Fitting an antibody to the Head protein

This site on the Head protein posed a problem of mixed chemistry. Aromatic and aliphatic side chains lay among charged residues and exposed backbone, so a binder had to cover greasy patches without stranding polar groups away from water.

The target sequence was: MAKKLKVVIVTPQIEKNLSWVALQGTNDIYGHKYLLTDDGKKHEIIGRATQSVEANKKKIVDLLIKGKFDYSSAELV

The starting antibody Fv was: VH: QVQLVQSGAEVKKPGSSVKVSCKASGGIFKDYNIHWVRQAPGQGLEWMGIIFPLDNYAYYNQRFKGRVTITADESTSTAYMELSSLRSEDTAVYYCAREAIYSESDEDHPVWGQGTLVTVSS VL: DIVMTQTPLSLSVTPGQPASISCRSSQSLLYVDGSNRLHWYLQKPGQSPQLLIYEASNRASGVPDRFSGSGSGTDFTLKISRVEAEDVGVYYCMQKLQFPRTFGQGTKLEIK

The predicted pose of the binder on its target:
């Protein structure tokens, strides 16, 4: 069952029309291409920041997507 | 054993371009992000950009105003950095550095290439 | 961009004596995971940079225990309890909180 993950912080890169999205709840990032939000939209993952050791322990991943991201949760799909 | 081997030193004229290669061995190429960092003679370190080979996307330091292109070729496990419209100020040692995306252990320190001297002179 | 400011820029030390290098960032380097995204590198003469300290206070594998890092938020310190001849080189702090990655100006350590 796909799990809805909490968005912990969004860091906009306005000049580049990009957003860094920090999600908590999983370290499983290799097999997924999108963030699926409650409005049914898919947001393509275009970058995956290197995790710190502490982030790995807390299951926090930091993902780059195109555009603005104004959501409090998402699924990895 | 993880290693990054860079292409040899180059001498270039102002206005030309240079393309530096960085061949990675060890591990699965797409499991790593590759950074480029340069160092002018007697100066500090300057971050140029990163490629995310898994996502095939490059993110650049805006200081270079589109003069930098970073690419990767998974089939040869090689990353490239191309710097165009060269100026004398671009004379520097260019480093690649590799770090794992997934950090399951204390071995998340980056591995650096040996550096490539690029000299821009007329 | 996060500005990283190191002091001093140059340090001349008698072997066996302590050394201390300060690094200040223009904004907090504390990440949501509770870690400070501040790293210390040493570049020995003629070599590529090598990691000394990650996440403000953790020694990288193989780094002697005479090296220690401390601090949080915007103020960080690297200490060498007893400087040895092999410690000569340039020390850089680097923030790993956001892109672009940015480095301090470097602190050149020399032996008197």
């Amino acid at each position: 069952m796909a799990k809805k993950l909490k968005v912990v912080i969004v860091t906009p890169q306005i000049e580049k029309n990009l957003s860094w999205v920090a999600l908590q709840g999983t370290n499983d990032i290799y097999g997924h291409k999108y963030l699926l939000t409650d409005d049914g939209k898919k947001h393509e993952i275009i970058g995956r920041a290197t995790q710190s050791v502490e982030a790995n322990k807390k299951k926090i991943v930091d993902l780059l997507i195109k555009g603005k991201f104004d959501y409090s949760s998402a699924e990895l799909v | 054993q993880v290693q990054l081997v860079q292409s040899g030193a180059e001498v270039k004229k102002p206005g030309s371009s240079v393309k530096v290669s960085c061949k990675a061995s060890g591990g699965i190429f797409k499991d790593y992000n590759i950074h480029w960092v340069r160092q002018a003679p007697g100066q500090g370190l300057e971050w140029m950009g990163i490629i995310f080979p898994l996502d095939n996307y490059a993110y650049y330091n805006q200081r270079f105003k589109g003069r930098v292109t970073i690419t990767a070729d998974e089939s040869t496990s090689t990353a490239y950095m191309e710097l165009s419209s060269l100026r004398s100020e671009d004379t520097a040692v260019y480093y690649c550095a590799r770090e794992a995306i997934y950090s399951e252990s204390d071995e998340d320190h980056p591995v650096w290439g040996q550096g490539t001297l690029v000299t821009v002179s007329s | 961009d996060i500005v990283m400011t190191q002091t001093p820029l140059s340090l001349s030390v008698t072997p066996g004596q302590p050394a201390s290098i300060s690094c200040r960032s223009s904004q907090s380097l504390l990440y949501v995971d509770g870690s400070n995204r501040l790293h210390w590198y040493l570049q020995k003469p003629g070599q590529s940079p090598q990691l000394l300290i990650y996440e403000a206070s953790n020694r990288a594998s193989g780094v002697p225990d005479r090296f220690s890092g401390s601090g949080s938020g915007t103020d960080f310190t690297l200490k060498i309890s007893r400087v040895e001849a092999e410690d000569v080189g340039v020390y850089y702090c680097m923030q790993k909180l956001q892109f672009p990655r940015t480095f301090g100006q470097g602190t050149k350590l020399e032996i008197k």

Structures and binding effects alike were computed, not measured, so read each as a prediction. Numbering ran sequentially along each chain.

At the outset, heavy CDR2 lay against target Trp20 and Ile46 to Arg48, heavy CDR3 hydrogen-bonded to target Thr50 and Gln51, and light CDR1 reached the helix around target Ala55. Each variant was made from the best design so far, the incumbent, and compared with it.

The first variant, light D33A, improved predicted binding and became the incumbent. The aspartate had hydrogen-bonded to target Ser52, Ala55 and Lys58, whereas alanine simply rested against Ala55 and Lys58. Those bonds may not have repaid the cost of stripping water from a carboxylate and holding it beside target Glu54.

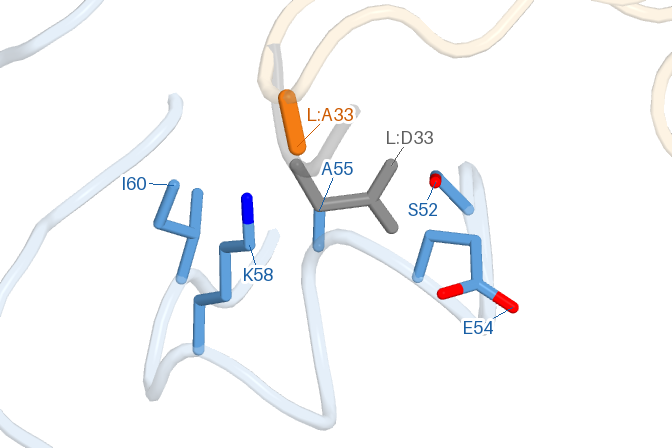
Light D33A is shown near target Ser52, Glu54, Ala55 and Lys58, with the old side chain gray, the new one orange and target residues blue. Dashes in these pictures mark polar contacts in a single prediction; only those that persist from model to model count as bonds in the text.

Heavy Y102V reduced predicted binding and was dropped. This CDR3 tyrosine had spanned target Asn27, Ile29, Asn56 and Val61, with hydrogen bonds to Thr50 and Asn56. Valine reached only target Tyr30, suggesting that in this setting the shorter side chain found no adequate replacement for those contacts.

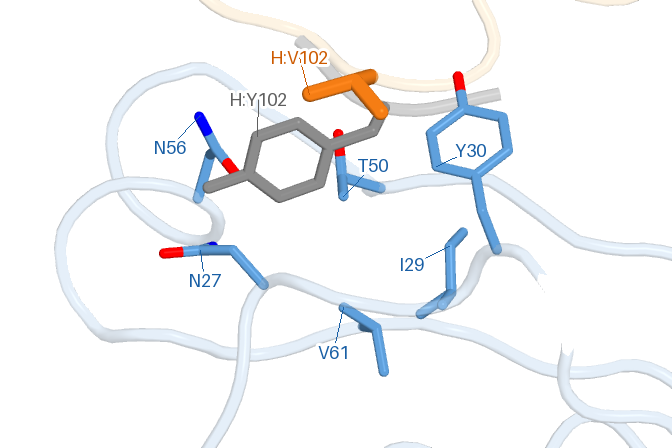
Heavy Y102V is shown among target Asn27, Ile29, Tyr30, Asn56 and Val61.

With heavy A100L/S105W and light V32E/E55V, predicted binding was sharply reduced. No reliable pose emerged, so only the old contacts offered clues. Light Val32 had sat against target Val8, Ile9 and Ile60, a hydrophobic patch probably ill suited to glutamate, and light Glu55 had made hydrogen bonds that a valine side chain could not. No single mutation could be blamed.

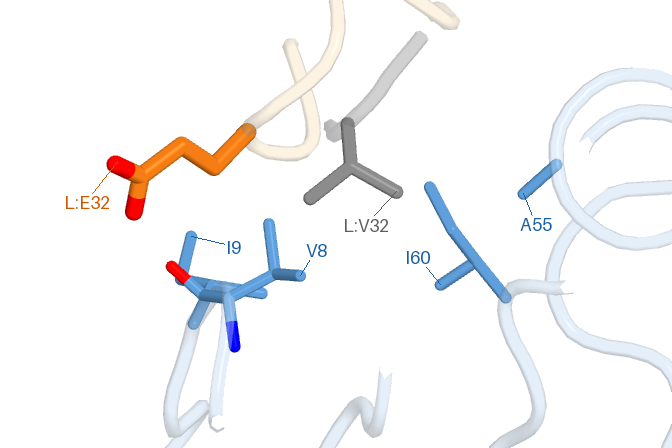
Light V32E, laid onto the incumbent's pose, is shown by target Val8, Ile9 and Ile60.

Heavy A100P/S103K with light A33D/F99P left predicted binding essentially unchanged, and the incumbent stayed. Heavy Pro100, lacking an amide hydrogen, kept just one of two bonds to target Thr50, while heavy Lys103 lay along target Gln51 to Val53. Light Asp33 recovered its original bonds, and light Pro99 still met target Trp20. Gains and losses may have cancelled.

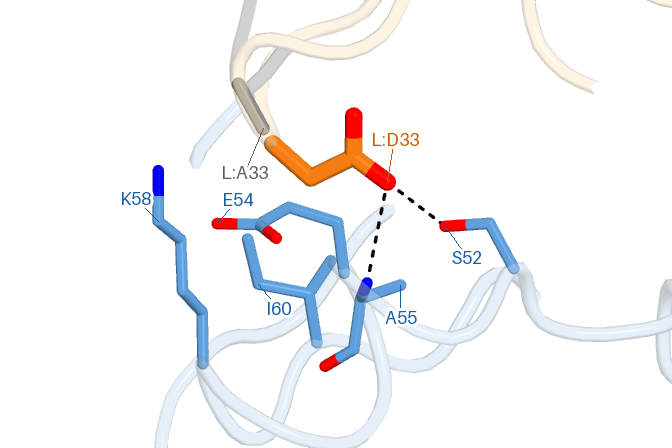
Light A33D is shown beside target Ser52, Glu54, Ala55 and Lys58.

The next variant, heavy Y59V/I101L with light Y54T/P100L, reduced predicted binding. Heavy Val59 kept target Leu18 but lost Lys16, heavy Leu101 kept its backbone bond to target Thr50 but lost Tyr30, and light Thr54 no longer reached target Val53. Light residue 100 only grazed the target either way. Several small packing losses plausibly added up.

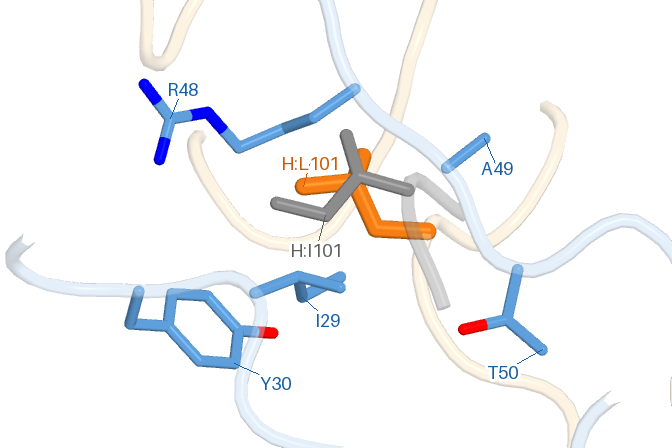
Heavy I101L is shown with target Ile29, Tyr30, Arg48 and Thr50.

Combining heavy F52Y/Y102Q/E104Y with light S35L greatly reduced predicted binding. Heavy Tyr52 lost target Leu64, heavy Gln102 retained only target Asn27 and Ile29, and heavy Tyr104 skimmed the helix where glutamate had packed. Light Leu35 exchanged a hydrogen bond to target Ser52 for helix packing. Looser CDR3 contacts were one possible cause among several.

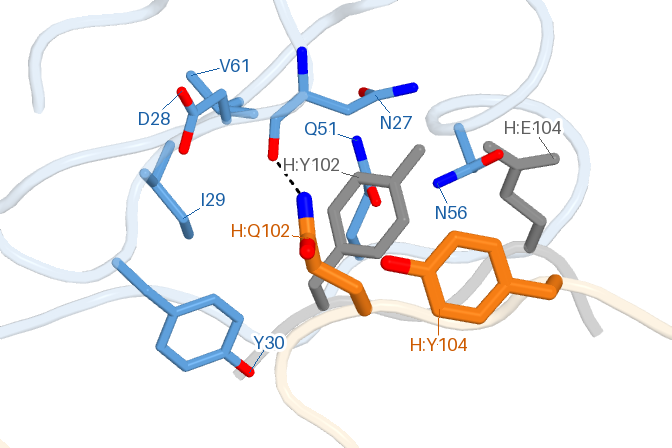
Heavy Y102Q/E104Y is shown near target Asn27, Ile29, Asn56 and Val61.

For heavy I28T with light A33D, predicted binding was reduced. Heavy residue 28 made no lasting target contact in either form. Light Asp33 regained its hydrogen bonds beside target Glu54, while heavy Ala100 lost its backbone pairing with target Thr50. The result fitted the earlier preference for alanine, although the heavy mutation could have contributed.

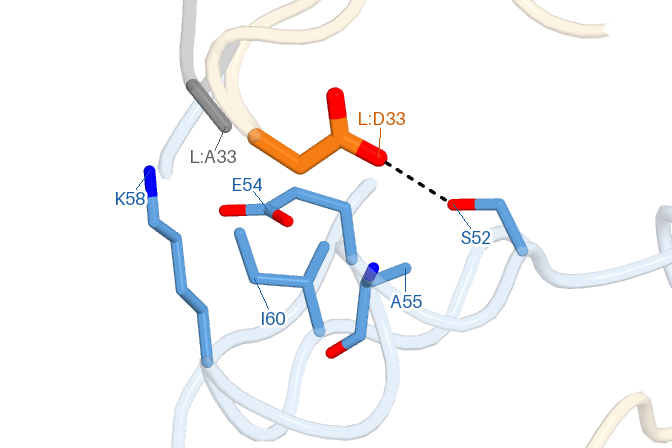
Light A33D is shown against target Ser52, Glu54, Ala55 and Lys58.

Heavy Y102L/S103K made no appreciable difference to predicted binding and was not kept. Leucine gave up the tyrosine's hydrogen bonds and settled against target Ile29, Tyr30 and Thr50. Lysine preserved the serine's backbone bonds and added contact with target Gln51, Ser52 and Val53. The pair apparently offered another, roughly equivalent fit.

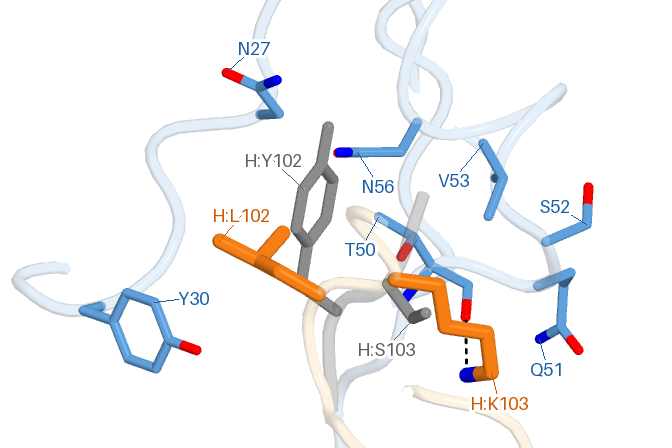
Heavy Y102L/S103K is shown with target Tyr30, Thr50, Gln51, Ser52 and Val53.

Pairing heavy Y59F with light E55K reduced predicted binding steeply. Light Lys55 replaced a close approach of like charges with a salt bridge to target Glu54, but lost the glutamate's packing and its bond to the backbone of target Val53. Heavy Phe59 lost target Lys16, and heavy Ala100 its backbone pairing with target Thr50. An attractive charge pair was evidently not enough to offset the other changes.

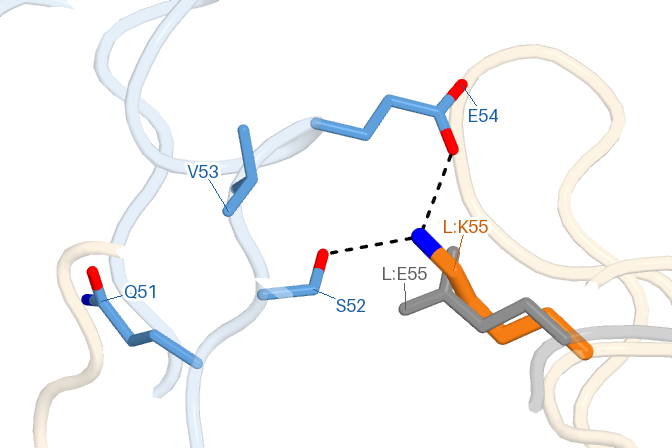
Light E55K is shown beside target Ser52, Val53 and Glu54.

On its own, heavy S103K reduced predicted binding. Lysine kept the backbone bonds to target Thr50 and Asn56 and added packing against Gln51 and Ser52, so local contacts did not explain the result. The cost may have lain elsewhere, since heavy Phe52 lost target Arg48 and heavy Asp55 lost a bond to target Gly47.

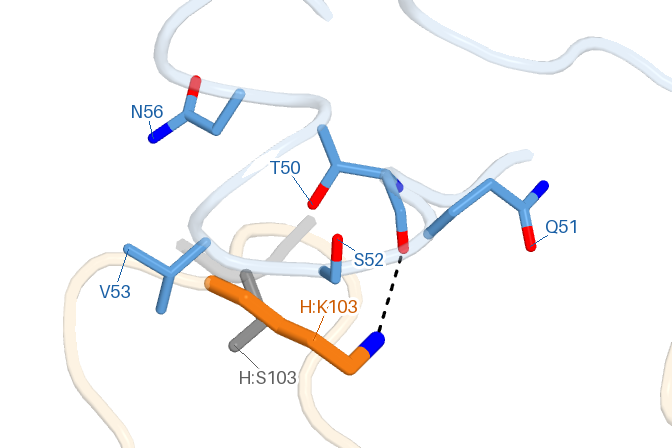
Heavy S103K is shown with target Thr50, Gln51, Ser52 and Asn56.

Heavy D31R with light R101F improved predicted binding, and both were carried forward. Heavy Arg31 lay against target Tyr30 as the aspartate had, and arginine generally suits an aromatic neighbour better. Light Phe101 gave up a hydrogen bond to target Gln51 and made no regular contact itself, but light Gln98 gained a bond to the backbone of target Pro12, and light Phe99 gained packing against target Gln13. Light CDR3 may have seated better, though neither mutation was tested alone.

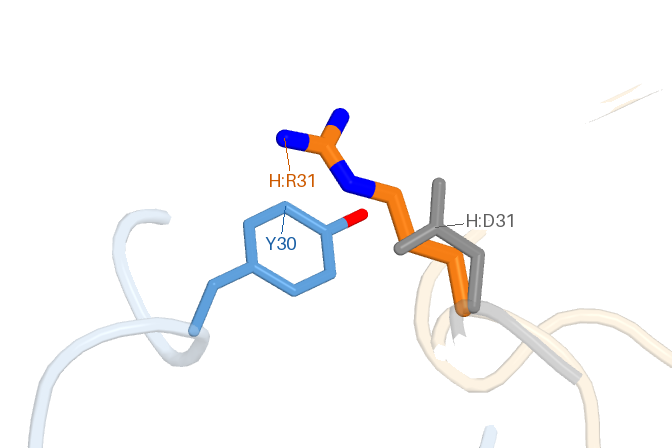
Heavy D31R is shown next to target Tyr30.

Heavy Y59R/S103G with light L97T/F99S brought a large reduction in predicted binding, and the complex could not be modelled with confidence. In the incumbent, heavy Tyr59 had covered target Lys16 and Leu18, light Leu97 target Thr11, and light Phe99 target Gln13 and Trp20. Polar replacements probably sacrificed packing, while glycine may have loosened heavy CDR3.

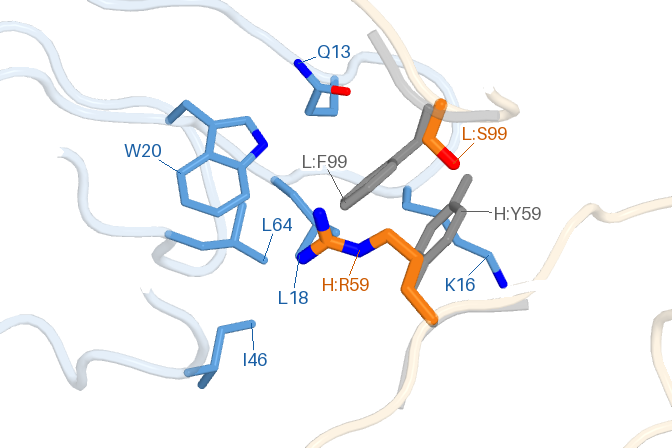
Heavy Y59R and light F99S, laid onto the incumbent's pose, are shown with target Gln13, Lys16, Leu18 and Trp20.

With heavy P53V/H109E and light R37L/F99L, predicted binding improved, giving a new incumbent. Light Leu37 replaced the arginine's hydrogen bonds to target Gln51 with packing against Gln51 and Ser52. Light Leu99 lost the ring's packing against target Gln13 and Trp20 but kept its backbone bond to Gln13. Neither heavy position touched the target consistently, so any effect of theirs was presumably indirect. Elsewhere, heavy Asp55 gained a bond to the backbone of target Arg48. Credit belonged to the four mutations as a set.

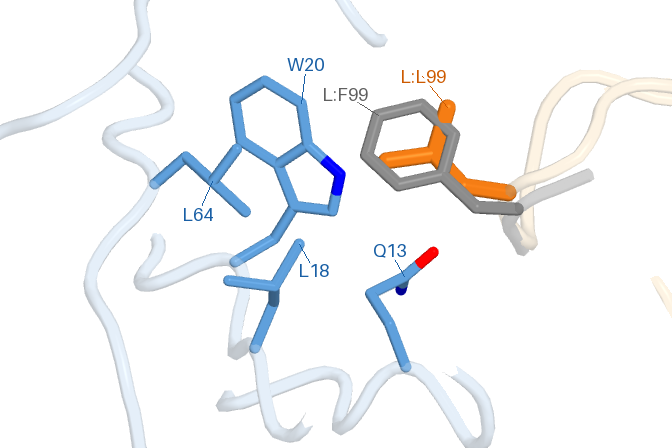
Light F99L is shown near target Gln13, Leu18, Trp20 and Leu64.

After heavy Y59S, predicted binding was about the same, and the tyrosine stayed. Serine lost a hydrogen bond to target Glu15 and packing against Leu18, and only brushed Lys16. Neighbouring heavy Tyr60 gained a backbone bond to target Lys16, which perhaps compensated.

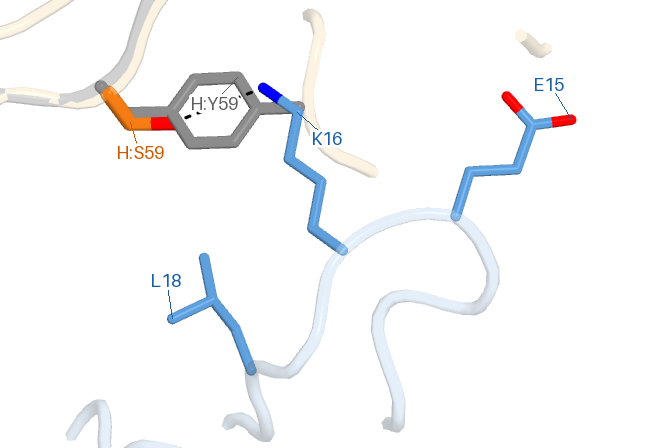
Heavy Y59S is shown with target Glu15, Lys16 and Leu18.

The single mutation heavy F52G severely reduced predicted binding. The phenyl ring had lain against target Trp20, Gly47 and Leu64, and glycine kept none of these contacts. Heavy CDR3 also lost contacts with target Tyr30, Thr50 and Asn56, suggesting that the ring both covered a hydrophobic patch and helped position the adjacent loop.

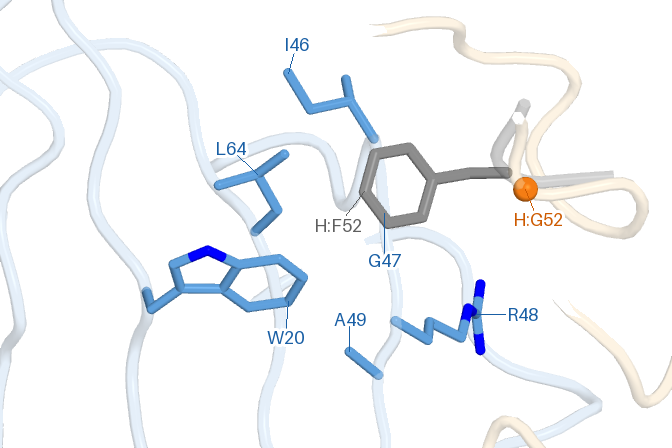
Heavy F52G is shown among target Trp20, Gly47, Arg48 and Leu64.

Heavy S103K with light K96T reduced predicted binding. Light residue 96 remained at the fringe of target Gln51. Heavy Lys103 held target Thr50 but lost the bond to Asn56, and heavy Ala100 and Tyr102 each lost a backbone bond to target Thr50. Disturbance of that network was a plausible cause.

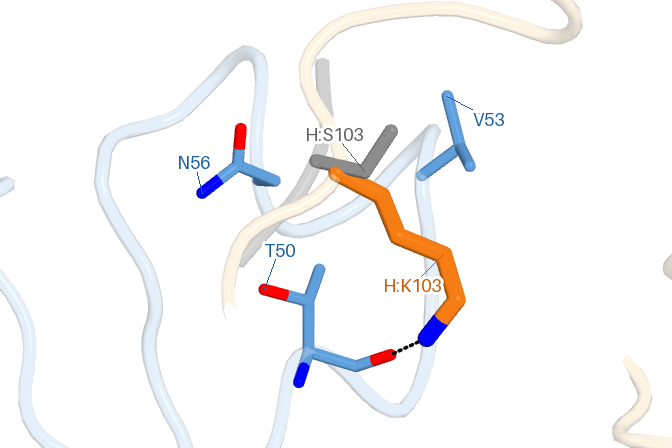
Heavy S103K is shown beside target Thr50, Val53 and Asn56.

Heavy Y102V/S103K left predicted binding roughly level, so the incumbent stood. Valine shifted to target Ile29 and Tyr30, with a backbone bond to the latter, while lysine met target Gln51 and kept the bond to Asn56. Each mutation alone had reduced predicted binding in an earlier incumbent, so their effects appeared to depend on each other or on the surrounding sequence.

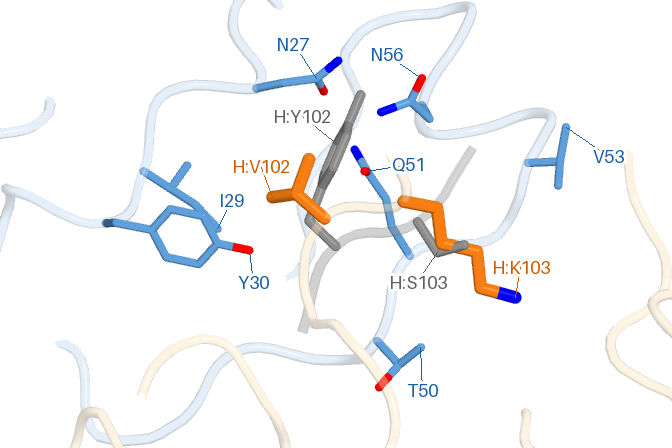
Heavy Y102V/S103K is shown with target Ile29, Tyr30, Gln51 and Asn56.

With heavy K30S/Y102V, predicted binding was effectively unchanged, and neither mutation was kept. Heavy residue 30 had no persistent target contact before or after. Valine lost the tyrosine's hydrogen bonds but packed against target Asn27, Ile29 and Asn56. This broader contact may explain why it was tolerated here and not when it had reached only target Tyr30.

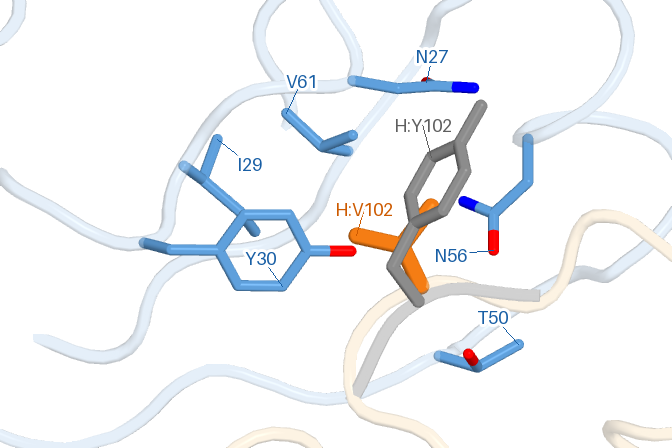
Heavy Y102V is shown near target Asn27, Ile29, Asn56 and Val61.

The best design overall carried heavy D31R/P53V/H109E and light D33A/R37L/F99L/R101F. Its predicted binding was greatly improved over the start, and its interface was modelled with confidence.

Its sequence was: VH: QVQLVQSGAEVKKPGSSVKVSCKASGGIFKRYNIHWVRQAPGQGLEWMGIIFVLDNYAYYNQRFKGRVTITADESTSTAYMELSSLRSEDTAVYYCAREAIYSESDEDEPVWGQGTLVTVSS VL: DIVMTQTPLSLSVTPGQPASISCRSSQSLLYVAGSNLLHWYLQKPGQSPQLLIYEASNRASGVPDRFSGSGSGTDFTLKISRVEAEDVGVYYCMQKLQLPFTFGQGTKLEIK

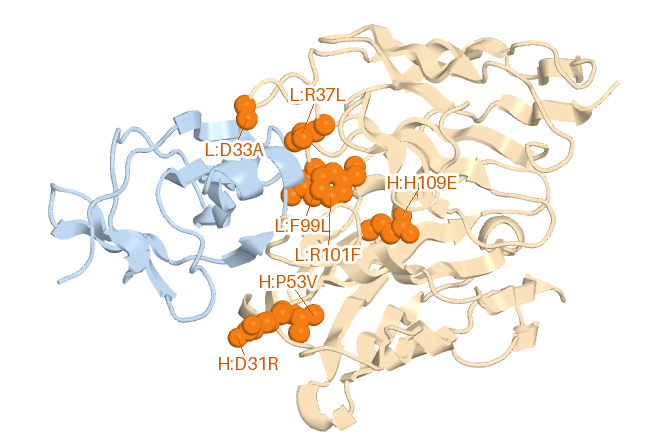
The whole final complex is shown with the target pale blue, the binder pale orange and the side chains that differ from the start as orange spheres.

Taken together, the predictions favored a binder with a phenyl ring at heavy 52 against target Trp20, Gly47 and Leu64, and a heavy CDR3 backbone, from 100 to 103, hydrogen-bonded to target Thr50. Heavy Asp55 supplied a salt bridge to target Arg48, although it was never varied. Tyrosine at heavy 102 and serine at heavy 103 were the safest choices, with aliphatic residues at the first and lysine at the second tolerated only in some combinations. Heavy 59 accepted a small serine.

On the light chain, the predictions favored alanine over aspartate at 33. Less directly, since the evidence came from combined mutations, they favored hydrophobic light Val32 against target Val8 and Ile9, light Leu37 against target Gln51 and Ser52, light Glu55 bonded to target Ser52 and Val53, and light CDR3 bonded along target Pro12 to Ile14, together with heavy Arg31 beside target Tyr30. They argued against removing the heavy 52 ring and, more tentatively, against charging light 32, reversing the charge at light 55 or making several packing residues polar at once. An added hydrogen bond or salt bridge was not in itself a reliable sign of improved predicted binding.